Mutating a nanobody against Apilactobacillus acylphosphatase

Target, acylphosphatase from Apilactobacillus: MKQTVKFIIKGKVQGVGFRWSTKNWADKINVKGYVQNLSDGSVKIVANIKDVNSFINGIKSLNNPFINIINIDYTLLNYKEYKTFSIKI

Starting nanobody, numbered sequentially like the target: QVQLVESGGGLVQAGGSLRLSCAASGFTFPPIIEAWYRQAPGKEREWVAAILPSNGEKKYADSVKGRFTISRDNAKNTVYLQMNSLKPEDTAVYYCYVFSRKLYWGQGTQVTVSA

In silico complex, binder last:
Amino acid sequence: MKQTVKFIIKGKVQGVGFRWSTKNWADKINVKGYVQNLSDGSVKIVANIKDVNSFINGIKSLNNPFINIINIDYTLLNYKEYKTFSIKI
Amino acid sequence: QVQLVESGGGLVQAGGSLRLSCAASGFTFPPIIEAWYRQAPGKEREWVAAILPSNGEKKYADSVKGRFTISRDNAKNTVYLQMNSLKPEDTAVYYCYVFSRKLYWGQGTQVTVSA
Repeated sequence: MKQTVKFIIKGKVQGVGFRWSTKNWADKINVKGYVQNLSDGSVKIVANIKDVNSFINGIKSLNNPFINIINIDYTLLNYKEYKTFSIKI
Repeated sequence: QVQLVESGGGLVQAGGSLRLSCAASGFTFPPIIEAWYRQAPGKEREWVAAILPSNGEKKYADSVKGRFTISRDNAKNTVYLQMNSLKPEDTAVYYCYVFSRKLYWGQGTQVTVSA
């Protein structure tokens, strides 16, 4: 039932604490994977999750005054089990 | 150990000014977001002003725009809230908020604005 899902988060999401907010939240709910800034200004999340819509709602809840999410797209990947949630350079 | 020490609160008449300070120490990593929140009696804590130290960008709640200014002193690692044209509805405990990989709160400083 758990899948490996890639999310691409567009908006004002780099340099505003989004990666650390994601890691802290993922650790709290015991989700494994990684979060990474991409060169085009978007953020990639790859995560082992059971419910995509629940995870998207959680991502949207990672707000502070400077975060502004405009779009979230996702794609299923071949399953890969992650053991931790990390910030990938 | 991370410490946030607020100061500058007090009693002031409406129309007056106060400057709050939050001296930060003990951080291993630079702050990502610094902010002020406030909580009036019987109400939920609300955001007032925020600054992004990396580029100096600032944001304000609508209720304080034009009256309050957030700023920081990089050398002292201190965040300020200049509060002008104070109103009785600004009465609250004001909290320093710093996000640096984790979220840290100060103990709060009381601001009381008399009519």

All structures and changes in binding described here are predicted by computation, and none is measured at the bench.

1. I33M+E57L+K59G+F99Y is expected to be a much weaker binder than the starting design, our initial baseline. In the baseline, the binder's E57 forms a salt bridge with target K12, and its K59 hydrogen-bonds to the backbone of target P65. Leucine and glycine can make neither side-chain interaction. The mutations also alter I33, which rests against target N64 and F66, and F99, which lies against target G17, W20 and S21. The variant cannot be placed reliably on the target, so its new contacts are unknown.

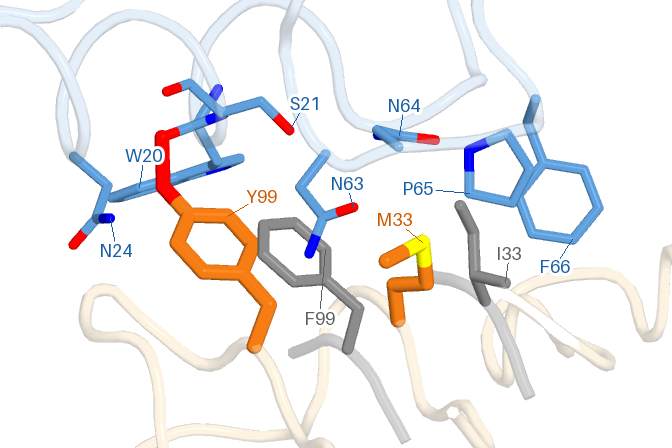
F99Y and I33M near target W20, S21, N64 and F66, with old side chains in gray, new ones in orange and target residues in blue. In every panel, a dashed line is a polar contact in that particular model; only those that persist from model to model count as bonds in the text.

2. S54Y+E57D+F99Y gives a large predicted loss, again without a dependable binding mode. Binder S54 has no lasting contact to give up. Aspartate keeps the charge at 57 but is shorter and may struggle to reach target K12, while tyrosine at 99 adds a hydroxyl to a ring in close contact with the target. Either could matter, but their effects are not separated.

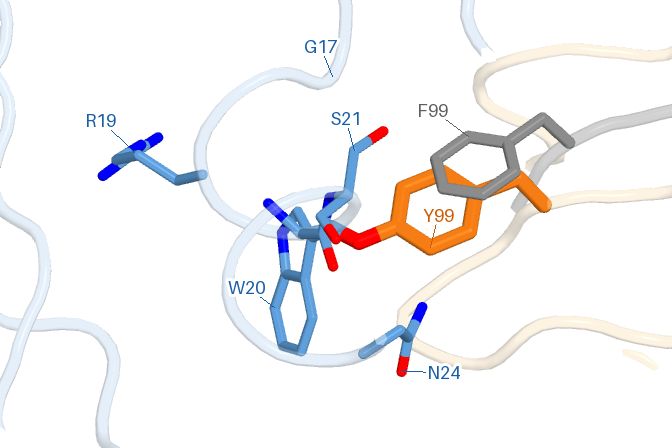
F99Y beside target G17, W20 and S21.

3. I33F+A50Y+E57I is predicted to diminish binding sharply, and the variant's position on the target is uncertain. All three original side chains meet target F66, and binder A50 also touches target P65. Two new aromatic rings may overcrowd this patch, and isoleucine at 57 cannot pair with target K12.

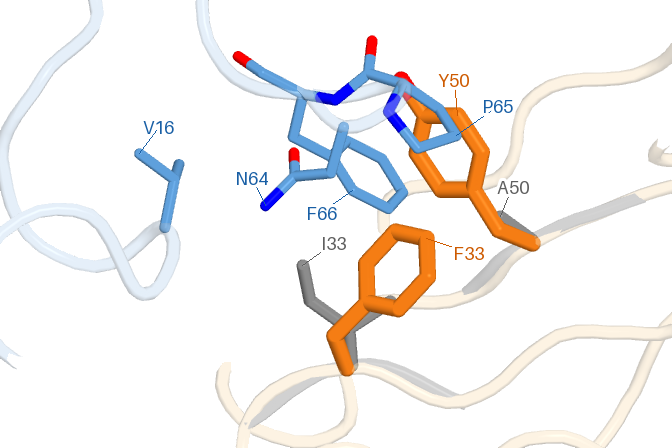
I33F and A50Y near target N64, P65 and F66, with the variant overlaid on the baseline's pose.

4. A50V+L52H+R101Q is expected to be a far weaker binder, with no clear docking arrangement. In CDR2, valine adds bulk beside target P65 and F66, and histidine makes a nonpolar neighbor of F66 more polar. In CDR3, glutamine replaces an arginine that leans on target W20 and hydrogen-bonds through its backbone to target N24. With both sides of the interface altered, the cause stays open.

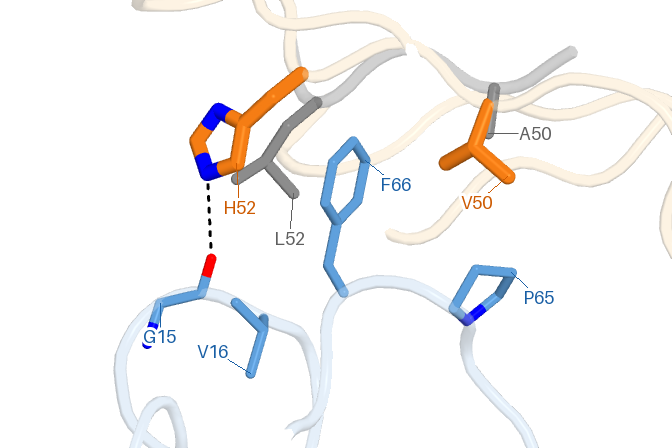
A50V and L52H near target V16, P65 and F66.

5. For L52P+K59G+F99S, the predicted loss is large and no trustworthy complex emerges. Proline constrains the backbone where binder L52 meets target F66, and glycine removes the side chain that reaches target P65. Serine is much smaller than the phenylalanine lying against target G17, W20 and S21. The variant plausibly gives up too much contact surface.

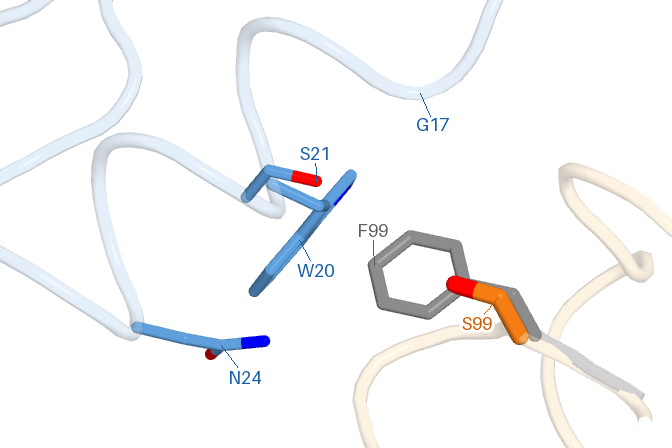
F99S near target G17, W20 and S21, with the variant superimposed on the baseline's pose.

6. I32F+S54D+R101K is predicted to diminish binding. The CDR1 residue at 32 shifts from target V16 and G17 to G17 and W20, while D54, like the serine before it, makes no consistent contact. K101 retains both the contact with target W20 and the backbone hydrogen bond to target N24. The larger ring at 32 may fit less well, or lysine may cover the tryptophan less effectively than arginine does.

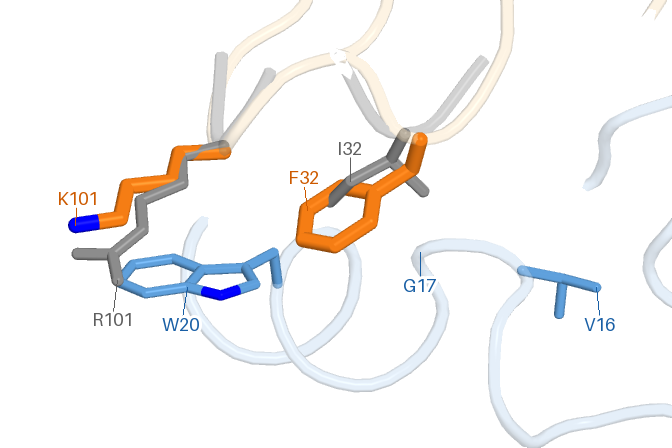
I32F and R101K with target V16, G17 and W20.

7. I32L+A50L+L52I+F99L produces a large predicted loss and leaves the binding mode unresolved. The four binder positions all stay hydrophobic, but their shapes change: 50 grows beside target P65 and F66, 32 and 52 branch differently, and 99 loses its flat ring. This suggests that the site needs a particular fit as well as nonpolar chemistry.

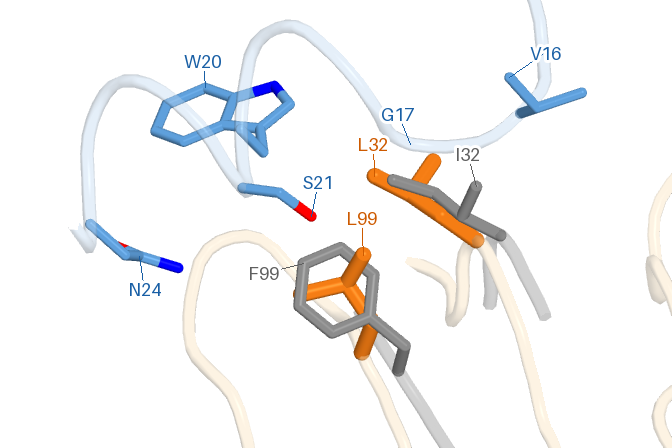
F99L and I32L near target V16, G17, W20 and S21.

8. I32M+I33V+L52N+R101K is expected to be a weaker binder. Binder M32 trades target V16 and G17 for W20. V33 still meets target N64 and F66, N52 still meets F66, and K101 keeps the arginine's partners. A smaller residue at 33 and a polar one at 52 may cover target F66 less well, though no single mutation can be blamed.

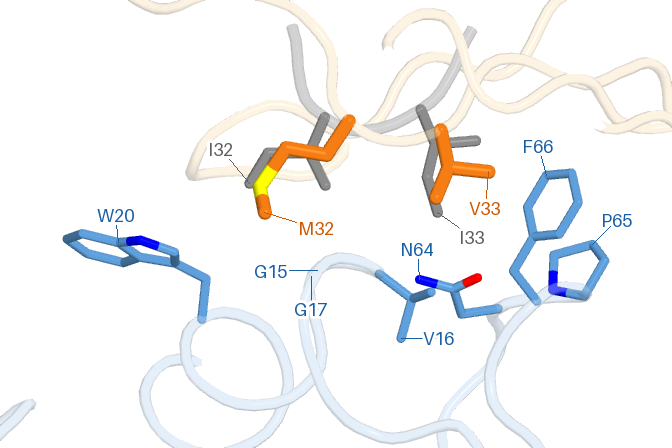
I33V and I32M near target V16, G17, W20, N64 and F66.

9. P31I is predicted to boost binding and becomes the new baseline. Neither proline nor isoleucine at this CDR1 position stays in touch with the target, so direct contacts do not explain the gain. Removing the proline may let the loop carrying binder I32 and I33 settle more favorably.

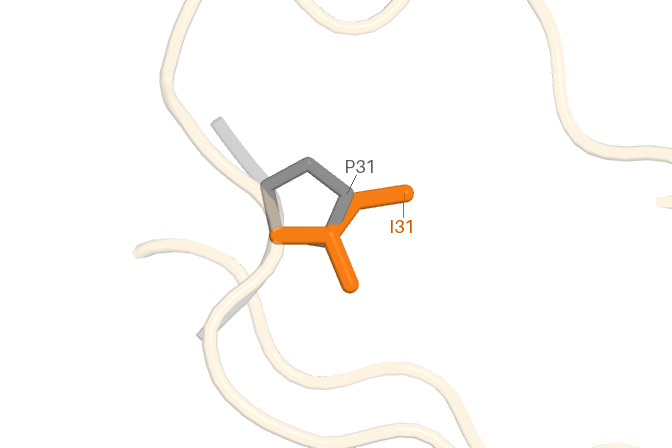
P31I, with no target residue close enough to be drawn.

10. K59F+Y97T+F99T+R101I brings a large predicted loss relative to the P31I baseline, and the variant cannot be positioned with confidence. Phenylalanine at 59 cannot donate the side-chain hydrogen bond to target P65. CDR3 also loses Y97, which grazes target N64, along with F99 and R101, which both contact target W20. Short, branched replacements probably cover this surface poorly.

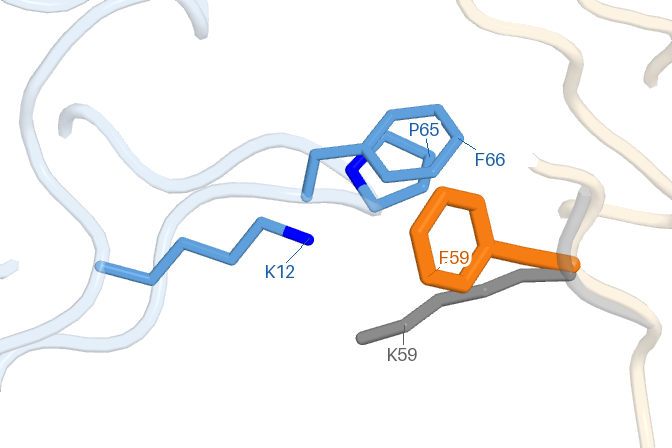
K59F near target K12, P65 and F66, with the variant laid over the baseline's pose.

11. I51L leaves predicted binding essentially unchanged and is not carried forward. Both residues only brush target F66, consistent with a peripheral CDR2 position that tolerates a swap between similar hydrophobic side chains.

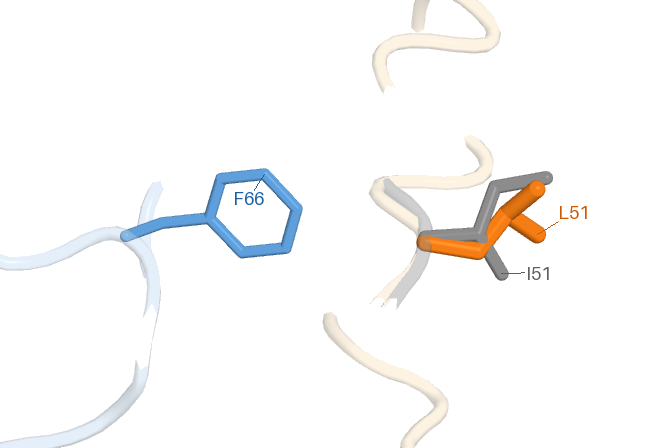
I51L beside target F66.

12. E34M is also neutral in its predicted effect, and the baseline stays as it is. Neither the glutamate nor the methionine in CDR1 engages the target consistently, which may be why removing this charge makes little difference.

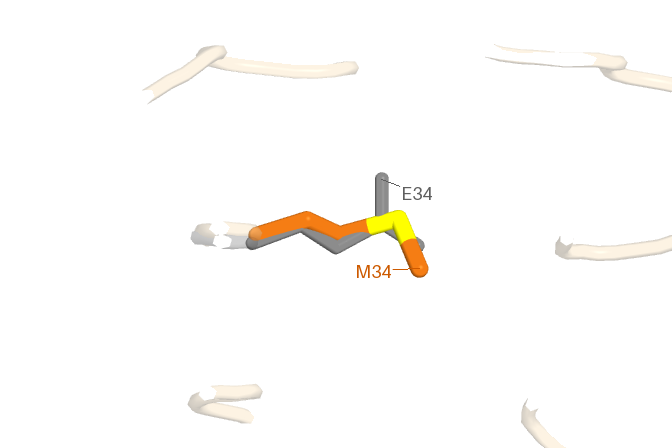
E34M, with no target residue near enough to be shown.

13. I32L+E34M+K58I+L103V is expected to be a stronger binder, and all four mutations enter the baseline. The contacts do not account for this. Binder L32 only skims target G17, where isoleucine sat against both V16 and G17, and binder F99 loses its contact with target S21. Positions 34, 58 and 103 remain clear of the target. E34M alone was neutral, so the gain presumably involves the other mutations or their combination.

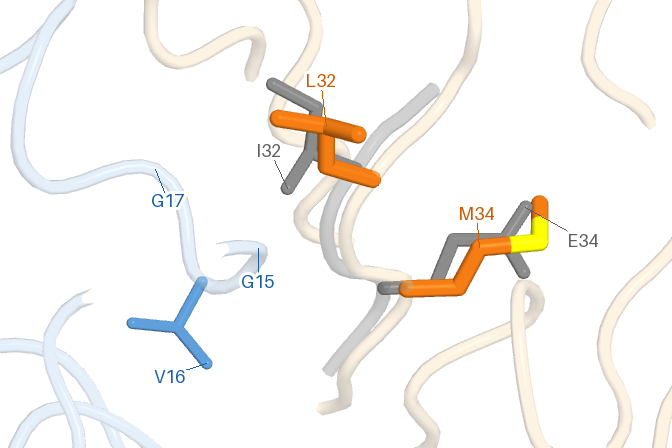
I32L and E34M with target G15, V16 and G17.

14. I33V+I51Y+R101Y is predicted to diminish binding greatly. Binder V33 keeps target F66 but loses N64, and Y51 is as marginal to F66 as isoleucine was. Y101 preserves the contact with target W20 and the backbone hydrogen bond to target N24, while binder F99 regains target S21. These modest changes do not explain so large a loss. Possible causes include poor accommodation of tyrosine at 51 and the missing positive charge at 101.

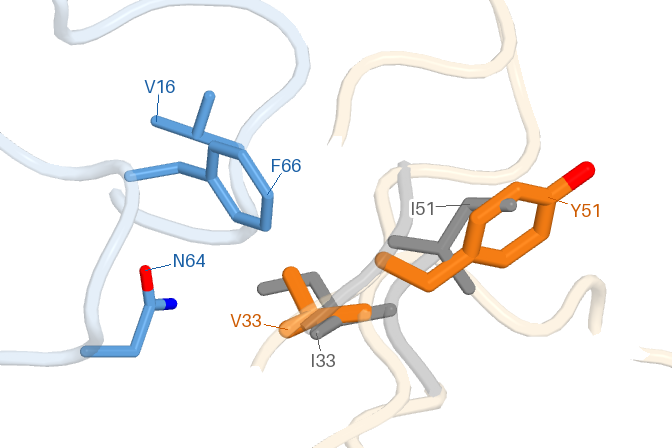
I33V and I51Y near target V16, N64 and F66.

15. P53L+N55I+K102G yields a predicted gain, and the three mutations join the baseline. Binder positions 53 and 55 make no sustained contact before or after, and G102 only grazes target N24, as the lysine did. Elsewhere, binder L32 now settles against target V16. An indirect adjustment of the loops is plausible, since a proline leaves CDR2 and a flexible glycine enters CDR3, but the gain cannot be assigned to any one mutation.

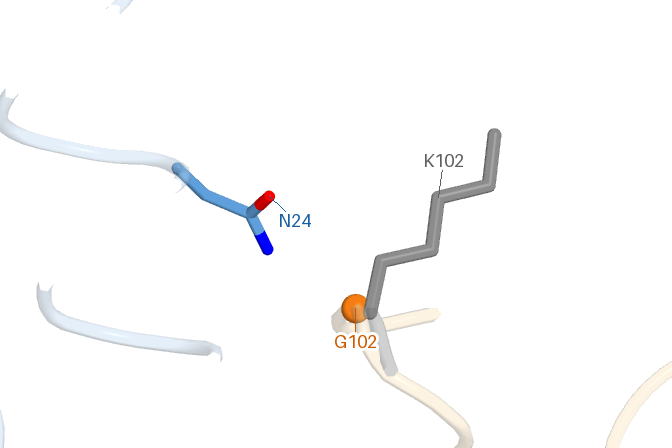
K102G beside target N24.

16. Y97D on its own causes a large predicted loss. The binder's tyrosine makes only a glancing contact with target N64, and aspartate loses it. That seems too little to explain the effect. The ring may instead support CDR3 or shield the edge of the interface, roles that a short, charged side chain would fill poorly.

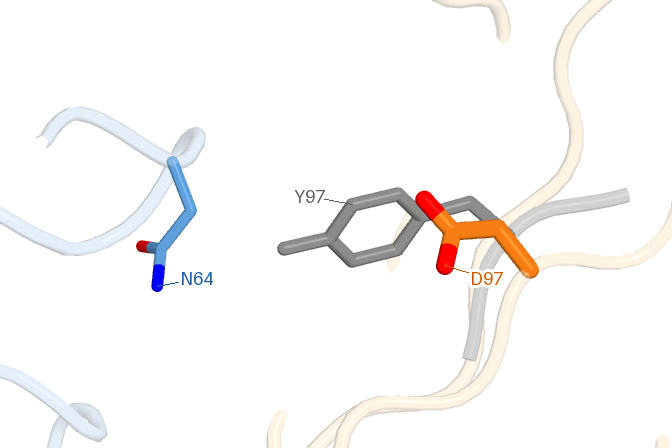
Y97D near target N64.

17. L32E+A50I+Y97Q+F99G is expected to be a much weaker binder, and its placement on the target is unreliable. Glutamate puts a charge where binder L32 meets nonpolar target V16, and isoleucine enlarges the residue facing target P65 and F66. The variant also removes the ring at 97 and the one at 99, which in this baseline rests on target G17. Any of these could contribute.

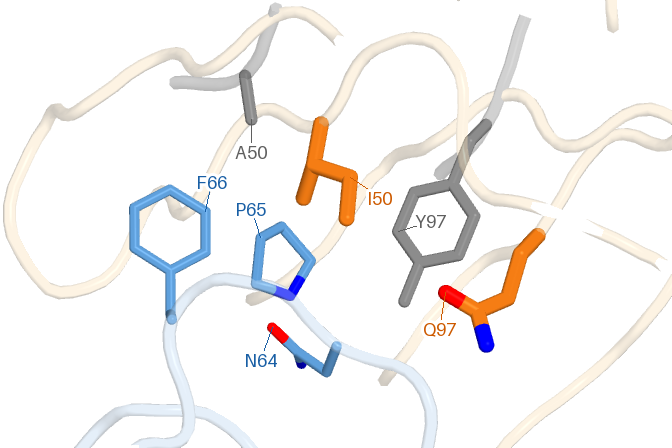
A50I and Y97Q near target N64, P65 and F66.

18. With L32R+I51R+G102R, the prediction is a loss of binding. Binder R32 gives up the contact with target V16 and finds no replacement. R51 and R102 stay at the fringes of target F66 and N24, respectively. The added charges gain no evident partners, and the lost hydrophobic contact may be part of the cost.

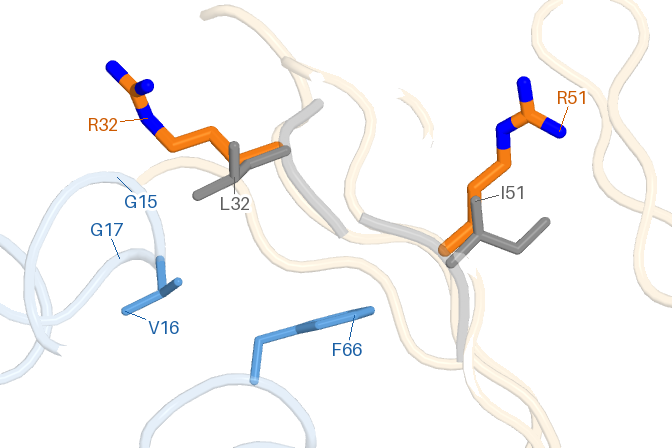
L32R and I51R near target V16, G17 and F66.

The best design is variant 15, which carries P31I+I32L+E34M+P53L+N55I+K58I+K102G+L103V. It is expected to be a much stronger binder than the starting nanobody, and its interface is predicted with confidence.

Final sequence: QVQLVESGGGLVQAGGSLRLSCAASGFTFPILIMAWYRQAPGKEREWVAAILLSIGEIKYADSVKGRFTISRDNAKNTVYLQMNSLKPEDTAVYYCYVFSRGVYWGQGTQVTVSA

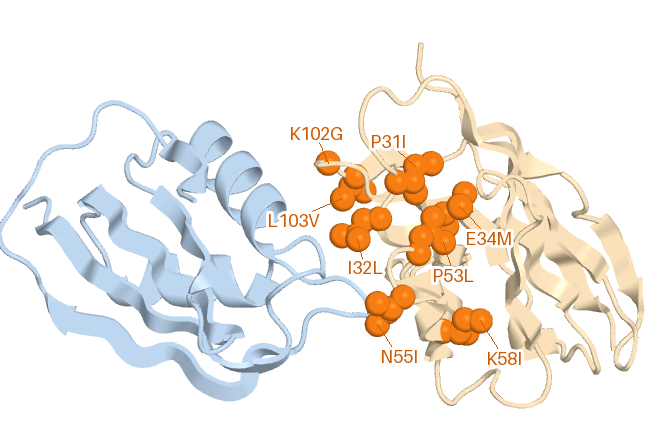
The whole final complex, with the target in pale blue, the binder in pale orange and side chains that differ from the start as orange spheres.

For this target, the predictions favor a closely fitted, largely nonpolar surface around its P65 and F66 loop. Binder I33 and L52 supply aliphatic contacts to F66, framework W47 lies against P65, and the small A50 meets both. Beside them, the favored designs keep a long acidic side chain at binder 57 for the salt bridge to target K12, and a lysine at 59 to hydrogen-bond to the target's P65 backbone. Across the site, they use leucine or isoleucine at binder 32 near target V16, phenylalanine at 99 over target G17, and arginine at 101 against target W20. The hydrogen bond from 101 to target N24 uses the binder's backbone and survives with lysine or tyrosine, so keeping it is no guarantee of good predicted binding.

The predictions disfavor variants that enlarge binder A50, replace E57, K59 or F99, or put a charge at 32, although these changes occur only in combinations and their individual costs are unknown. The most direct warning is against aspartate at 97, where tyrosine is favored despite its slight contact. The predicted gains come from keeping the central side chains and mutating mostly around them, with P31I the only mutation that improves predicted binding when tried alone.